# A nanobody against a bacterial four helix bundle protein

The target is a four helix bundle protein from bacteria.

Target sequence: METQIKEKIDKHVLIKRTKDFAHRCVKLCKALPEDWLGRHVRSQLMRCATSVAANYRAACISQTKPSFISKLGIVVEEADEACYWIEFIADEQLLTEHQCSGILHEAKELTSIFAASQKTARSNNKK

Starting nanobody, numbered sequentially and not by an antibody scheme: EVQLVESGGRLVRTGGSLRLSCAASGSTSSIAHEGWFRQAPGKEREVVAHISLSRNSTWHADFVKGRFTISRDNAKNTVYLQMNSLKPEDTAVYYCVAELRRGRQDYWGQGTQVTVSS

The two are predicted to dock like this:
């Protein structure tokens, strides 16, 4: 009983957290320069960041464990891509390291959380 | 001031290969990024690949991954796009672009036509 309640709470927390992450990426993207590179990076980061939130939400309503594992794989890939673009922004000095550091930490933490969740789900699926 | 001159675009058959070149001249030491865009008839320009000169790192669009490779010869100030396994969908004008380290000023080449026949 309590394990099932905690699992539901954990999913609710992560749905909100991924949505909040996507909104923080909107803020970061609004600060990007308006040259060809800035516009490109904005487009790429917005796509993957919003995809993290949308796909995790979809994973949470999956009716089978294989479907959940599959959708969670997409979430991991998109979260890792978000790490790439935020690192690119900082490395190429499109924005300052200070502007990027907090959201990068969150992106990396989300990637780790979802990778661990997928690993656990796969282990439980093998008997 | 930076000038970019593309070359190498031509007609090739599906499955063929082609190498595009973009020679940069002028104030080339101030270039921070270079890349390739393409524009097919009736479509918007899209990024194909780019390279960071300071980080010596590359990025390729998903629709060309495994087929196209961006590279640079720093001694010649020339960026390349090696295009393999060409498809009719790759038919477009390909543009070389550069961005300066400061000021974020964009420079574009004149474009080179790539046509992939069935």
């Amino acid at each position: 009983m309590e394990t099932q309640i905690k699992e539901k709470i954990d999913k609710h927390v992560l749905i909100k957290r991924t949505k909040d992450f996507a909104h923080r990426c909107v803020k970061l993207c609004k600060a990007l320069p308006e040259d060809w590179l800035g516009r490109h990076v904005r487009s790429q980061l917005m796509r993957c960041a919003t995809s993290v939130a949308a796909n995790y939400r979809a994973a949470c309503i999956s009716q089978t464990k294989p479907s959940f594992i599959s959708k969670l794989g997409i979430v991991v890939e998109e979260a890792d891509e978000a790490c790439y673009w935020i690192e690119f922004i900082a490395d190429e000095q499109l924005l300052t390291e200070h502007q990027c550091s907090g959201i990068l930490h969150e992106a990396k933490e989300l990637t780790s959380i979802f990778a661990a969740s997928q690993k656990t789900a796969r282990s439980n699926n093998k008997k | 001031e930076v000038q970019l001159v593309e070359s190498g675009g031509r007609l090739v058959r599906t499955g063929g290969s082609l190498r595009l070149s973009c020679a940069a001249s002028g104030s080339t030491s101030s270039i921070a990024h270079e890349g390739w865009f393409r524009q097919a008839p009736g479509k918007e320009r899209e990024v194909v690949a780019h390279i960071s000169l300071s980080r010596n790192s590359t990025w390729h669009a998903d629709f060309v991954k495994g087929r196209f490779t961006i590279s640079r010869d720093n001694a010649k100030n020339t960026v390349y796009l090696q295009m393999n396994s060409l498809k009719p969908e790759d038919t477009a004008v390909y543009y070389c672009v550069a961005e300066l380290r400061r000021g974020r000023q964009d420079y574009w080449g004149q474009g080179t036509q790539v046509t992939v026949s069935s």

All structures and shifts in binding described here are computational predictions, not laboratory observations.

## The CDR2 and CDR3 contacts

The first mutant has phenylalanine in place of the binder's Val97, a change that should make binding weaker. In the starting design this CDR3 valine rests against the target's Trp36, whereas the mutant cannot be placed on the target with any certainty. Two aromatic rings often pair well, but only where there is room, and the likely reading is that this space suits a compact side chain. The starting sequence remains the working design.

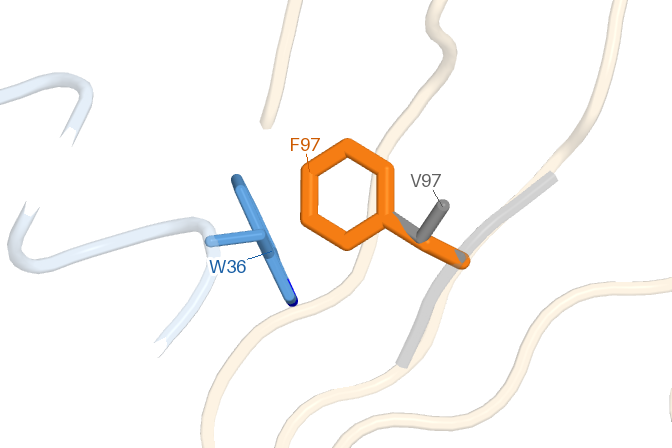
Phenylalanine (orange) in place of Val97 (gray), with the target's Trp36 in blue and the mutant laid onto the earlier design's pose. In every panel, a dashed line is a polar contact in that particular model; the text follows the consensus of the predictions, so the two can differ.

The mutant with asparagine in place of Trp59 probably binds the target less well than the working design. This CDR2 tryptophan spreads its ring across the target's His40, Tyr84 and Trp85, and with asparagine no reliable complex emerges. A small polar amide presumably cannot cover an aromatic patch as a broad indole does. Trp59 stays.

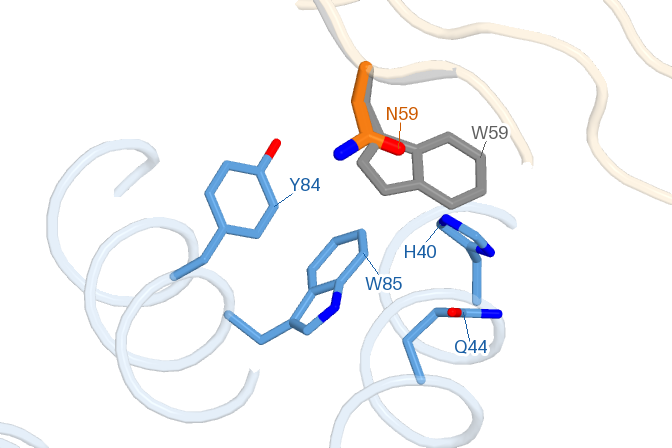
Asparagine in place of Trp59, overlaid on the earlier pose, with the target's His40, Gln44, Tyr84 and Trp85.

With leucine in place of Arg104, in CDR3, predicted affinity goes down. The arginine donates a hydrogen bond to the backbone of the target's Gln93, while the mutant has no well-defined position on the target. A leucine side chain cannot make that bond and may be too greasy for a polar setting, though neither explanation is certain. The arginine is kept.

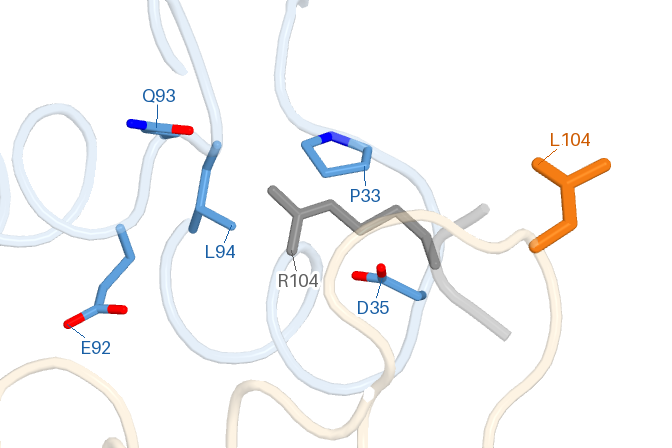
Leucine in place of Arg104, overlaid on the earlier pose, with the target's Pro33, Asp35, Glu92, Gln93 and Leu94.

For the mutant with asparagine in place of Asp106, we would expect weaker binding than the working design's. This CDR3 aspartate lies against the target's Asp35 and Trp36 and hydrogen bonds to the Trp36 backbone. Its charge is close to the like charge of Asp35, so a neutral amide of similar shape might seem a relief, yet the mutant yields no convincing complex. The carboxylate apparently contributes more than the repulsion costs, and it is retained.

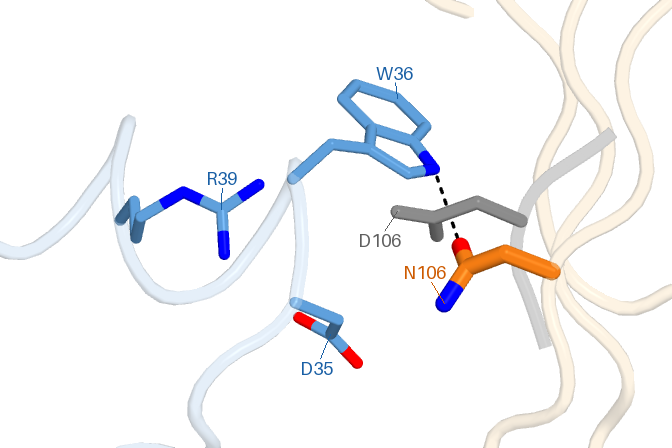
Asparagine in place of Asp106, beside the target's Asp35, Trp36 and Arg39.

The binder bearing lysine in place of Glu99 is predicted to hold the target far better than the working design. The glutamate, also in CDR3, touches the target's Leu37 but brings a negative charge close to Asp35. Lysine turns that repulsion into a salt bridge and lays its long chain against Asp35, Trp36 and Leu37.

Nearby, the binder's His33 comes into contact with the target's Trp36, and the backbone of the binder's Ala98 gains a hydrogen bond to the same residue. Matching the charge seems to let this whole part of the nanobody seat more closely. The Lys99 mutant becomes the working design.

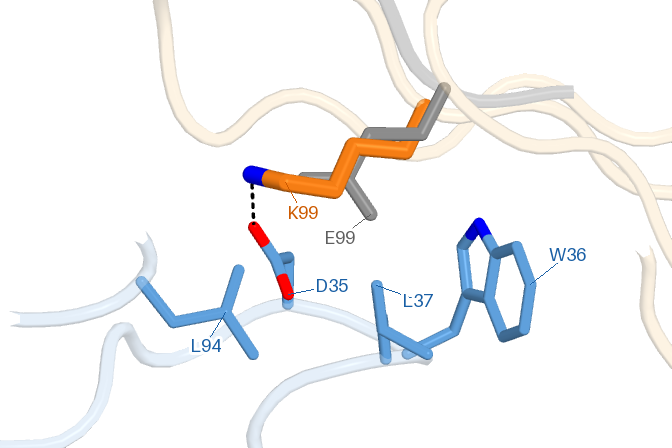
Lysine in place of Glu99, with the target's Asp35, Trp36, Leu37 and Leu94.

## CDR2 beside the target's Glu92 and His40

Putting valine in place of the binder's Ser52 should make binding much weaker. The serine hydroxyl hydrogen bonds to the target's Glu92, and with valine the binding geometry becomes uncertain. The change removes a donor and sets a branched hydrocarbon beside a carboxylate, which plausibly deprives that charge of a partner. Ser52 stays.

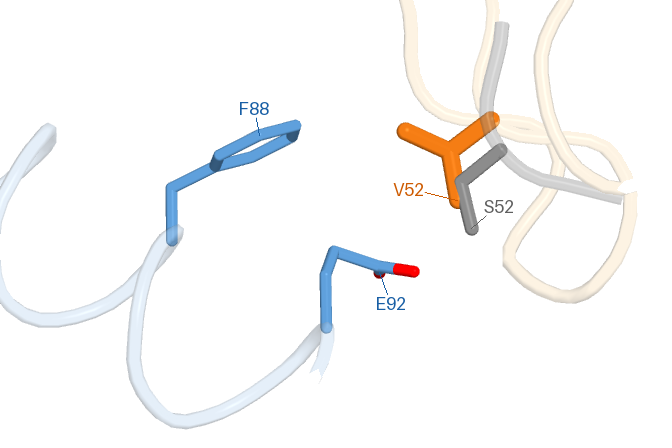
Valine in place of Ser52, near the target's Phe88 and Glu92.

The mutant with tyrosine in place of His50 probably binds far worse than the working design. The histidine sits among the target's Trp36, His40 and Phe88 and hydrogen bonds to His40. Tyrosine keeps all of this and also reaches Leu37, but the binder's Trp59 loses its contact with the target's Tyr84. The longer side chain may gain its own contact at the expense of a neighbour's fit, and the change is not carried forward.

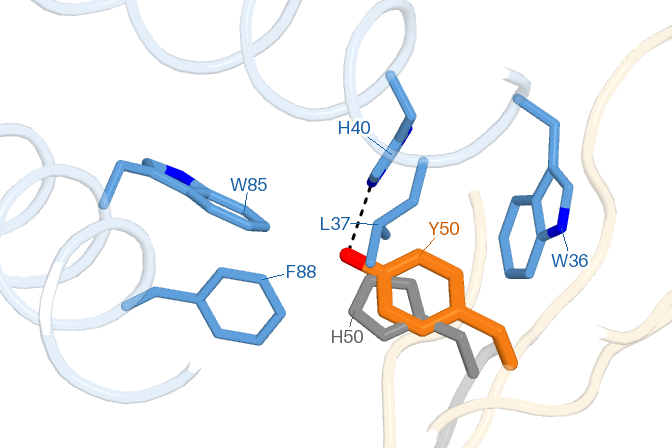
Tyrosine in place of His50, among the target's Trp36, Leu37, His40, Trp85 and Phe88.

With tryptophan in place of His50, modelled affinity falls. The indole preserves the histidine's contacts, including the hydrogen bond, and adds the target's Leu37 and Trp85. Elsewhere the binder's Ser54 gains a hydrogen bond to the target's Glu92, and its Arg55 a salt bridge to the target's Asp91. Yet Trp59 again parts from the target's Tyr84.

That shared loss suggests that both larger rings disturb the adjoining aromatic contact, although it does not explain why tyrosine suffers more. Extra contacts need not mean a better fit, and His50 is kept.

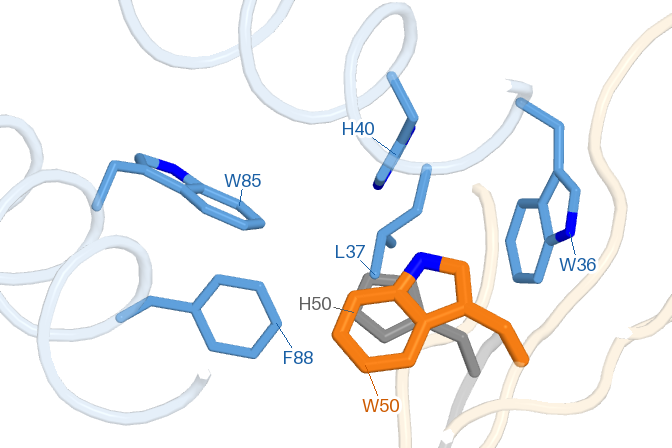
Tryptophan in place of His50, among the target's Trp36, Leu37, His40, Trp85 and Phe88.

## Around the target's Trp36 and Glu92

For the mutant with serine in place of Asp106, we would expect much weaker binding than the working design's. With Lys99 present, this aspartate forms a salt bridge to the target's Arg39 in addition to its contacts with Asp35 and Trp36. Serine gives up the salt bridge and the backbone hydrogen bond and merely grazes Trp36. Taken with the asparagine result, this suggests that the position needs a carboxylate and that polarity alone is not enough. Asp106 remains.

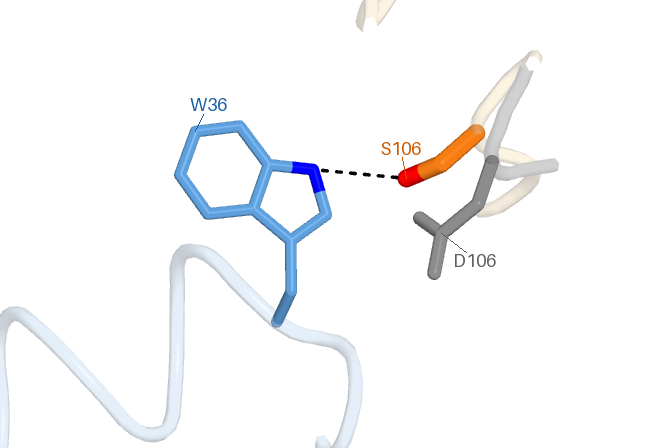
Serine in place of Asp106, beside the target's Trp36, with the old binder laid onto the new pose.

The binder bearing threonine in place of Ser57 is predicted to hold the target about as well as the working design. Either residue at this CDR2 position only brushes the target's Glu92, so the added methyl group appears to have little to gain or disturb. The working design keeps its serine.

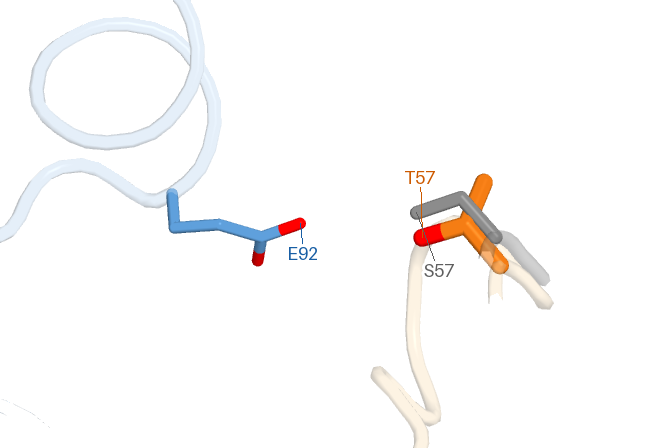
Threonine in place of Ser57, near the target's Glu92.

Introducing valine in place of the binder's Glu34, in CDR1, should make binding tighter. Both side chains have only marginal contact with the target's Trp36, so direct contacts do not explain the gain. The difference appears elsewhere, as the binder's Asp106 is no longer close to the like charge of the target's Asp35. Valine may adjust how the loops sit, or shedding a negative charge may help against an acidic surface. Val34 joins Lys99 in the working design.

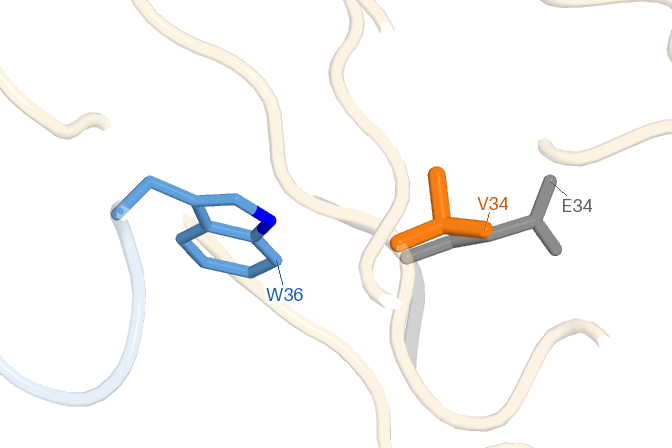
Valine in place of the binder's Glu34, with the target's Trp36.

The mutant with phenylalanine in place of the binder's Gly35 probably binds far worse. This CDR1 glycine lies just within reach of the target's Trp36, and the mutant finds no dependable way to sit on the target. Having no side chain may be the glycine's contribution, since a benzyl group could take up room that the tryptophan needs. Gly35 is retained.

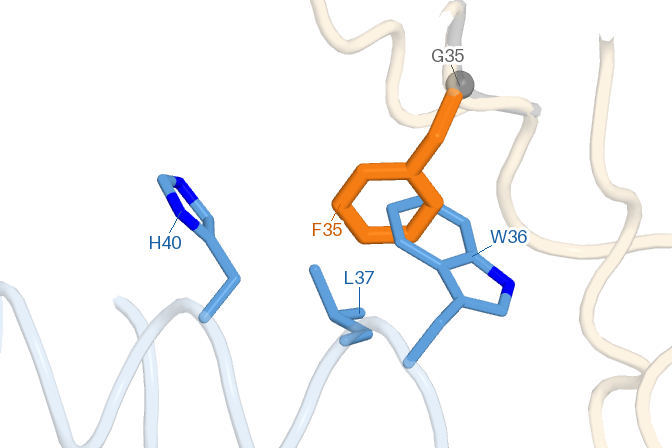
Phenylalanine in place of Gly35, overlaid on the earlier pose, with the target's Trp36, Leu37 and His40.

With asparagine in place of the binder's His33, computed affinity goes up. The CDR1 histidine lies against the target's Trp36, Leu37 and Glu92 and hydrogen bonds to Glu92. Asparagine keeps the bond and the contacts with Trp36 and Leu37 but no longer presses on the glutamate, and the binder's Arg55 loses a salt bridge to that same residue. No new contact accounts for the gain; perhaps the smaller amide supplies the hydrogen bond with less crowding. Asn33 is carried forward with Val34 and Lys99.

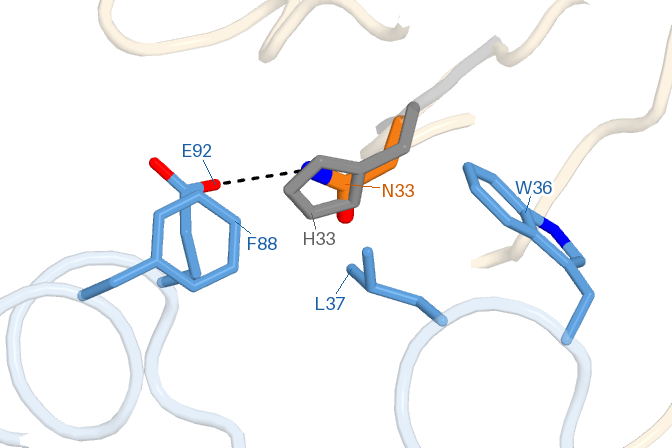
Asparagine in place of His33, with the target's Trp36, Leu37, Phe88 and Glu92.

For the mutant with aspartate in place of Ser52, binding is expected to be weaker than the working design's. Aspartate still touches the target's Glu92, but presents a like charge where serine offers a hydrogen bond. The binder's Arg104 also gains contact with the target's Pro33, while its His50 loses the target's Leu37. Since both valine and aspartate fall short, the position seems to call for a small hydrogen bond donor, and serine stays.

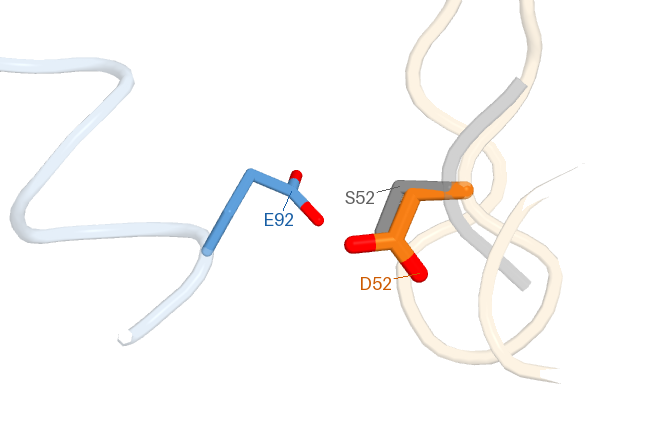
Aspartate in place of Ser52, beside the target's Glu92.

## The rim and centre of the interface

The binder bearing asparagine in place of Arg104 should hold the target about as well as the working design. By this stage the arginine only skims the target's Pro33, Glu34 and Asp35, and asparagine settles against Pro33 to no evident advantage. A positive charge therefore seems dispensable here. The earlier loss with leucine could reflect a preference for polar residues, but it arises in a different background, where the arginine has a hydrogen bond to lose. Arg104 is kept.

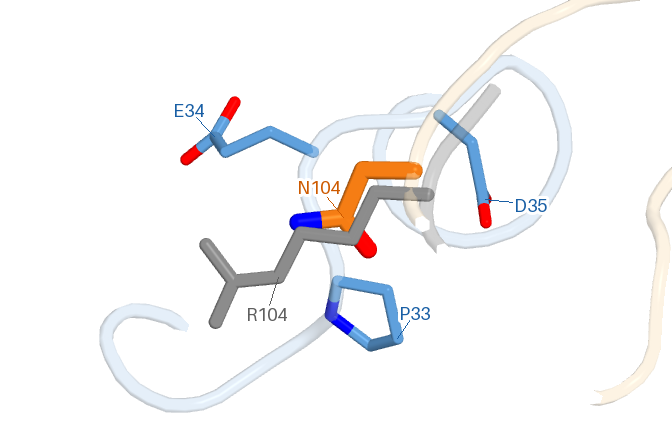
Asparagine in place of Arg104, near the target's Pro33, Glu34 and Asp35.

Putting tyrosine in place of Val97 should weaken binding greatly. The valine still rests on the target's Trp36, and with tyrosine no trustworthy arrangement of the two proteins appears. This echoes the phenylalanine mutant and strengthens the inference that an aromatic ring is too bulky for the space. Val97 remains.

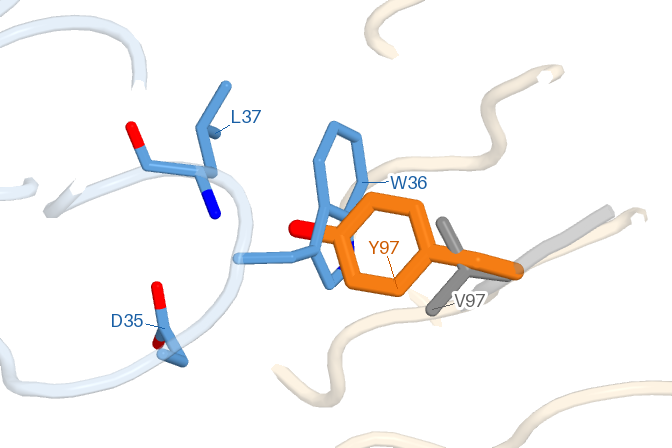
Tyrosine in place of Val97, overlaid on the earlier pose, with the target's Asp35, Trp36 and Leu37.

The mutant with tyrosine in place of Ser57 probably binds about as well as the working design. Whereas serine scarcely meets the target's Glu92, tyrosine reaches across to Phe88. The binder's Arg55 gains a hydrogen bond to the backbone of the target's Asp91 and its Arg104 meets the target's Pro33, but its His50 loses touch with the target's Leu37. These shifts may offset one another or simply matter little, and the change is not adopted.

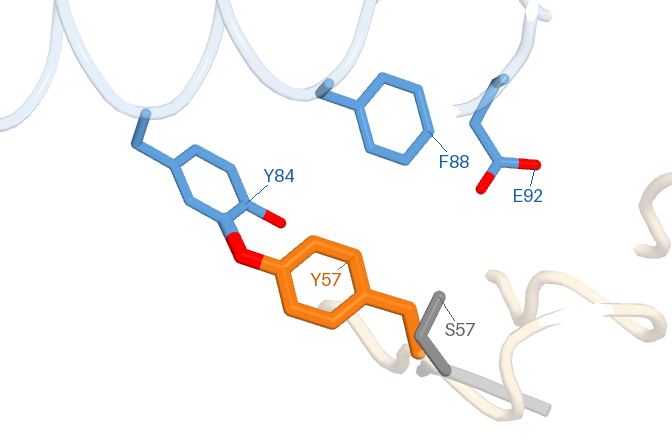
Tyrosine in place of Ser57, with the target's Tyr84, Phe88 and Glu92.

## The interface as a whole

The best design of the series has asparagine in place of His33, valine in place of Glu34 and lysine in place of Glu99. It is predicted to bind far better than the starting nanobody, and its interface is modelled with confidence.

Final sequence: EVQLVESGGRLVRTGGSLRLSCAASGSTSSIANVGWFRQAPGKEREVVAHISLSRNSTWHADFVKGRFTISRDNAKNTVYLQMNSLKPEDTAVYYCVAKLRRGRQDYWGQGTQVTVSS

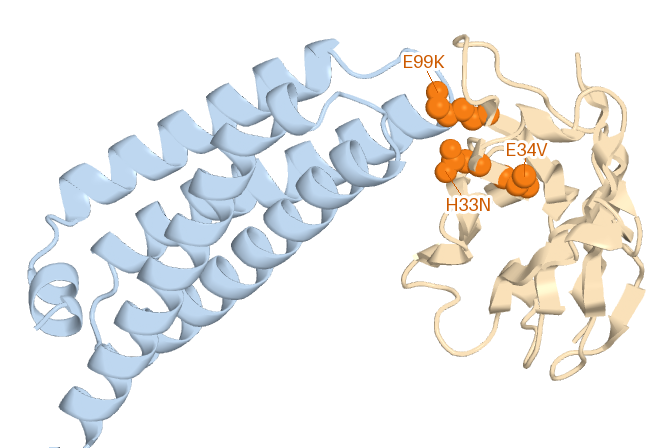
The whole final complex, with the target in pale blue, the binder in pale orange and the side chains that differ from the start as orange spheres.

The predictions favor a binder that fits closely around the target's Trp36. The binder's Asn33, Phe37, His50, Val97, Lys99 and Asp106 all lie against it, and the Ala98 backbone adds a hydrogen bond. Positions 35 and 97 do best as glycine and valine, and aromatic rings are to be avoided at both. The target's neighbouring patch of His40, Tyr84 and Trp85 favors a broad ring such as the binder's Trp59, with histidine at position 50 preferred to either larger aromatic tried.

The target's charged residues favor well-matched partners. Its Asp35 is best met by a long, positive side chain at binder position 99, the change with the largest predicted gain. Its Glu92 suits compact, neutral hydrogen bond donors at binder positions 33 and 52, with neither a hydrocarbon nor an acid at 52, and its Asp91 pairs with the binder's Arg55. Valine is favored over glutamate at binder position 34, but acids should not be removed indiscriminately: Asp106, which bonds to the target's Arg39 and Trp36 backbone, is preferred to both neutral replacements even though it again lies near Asp35 in the final complex.

At the rim, binder position 57 accepts small or large hydroxyl-bearing residues and position 104 accepts asparagine, with no predicted benefit in either case, while leucine at 104 is best avoided. Overall, the predictions favor complementary charge and side chains sized to the available space over bulk added for the sake of more contact.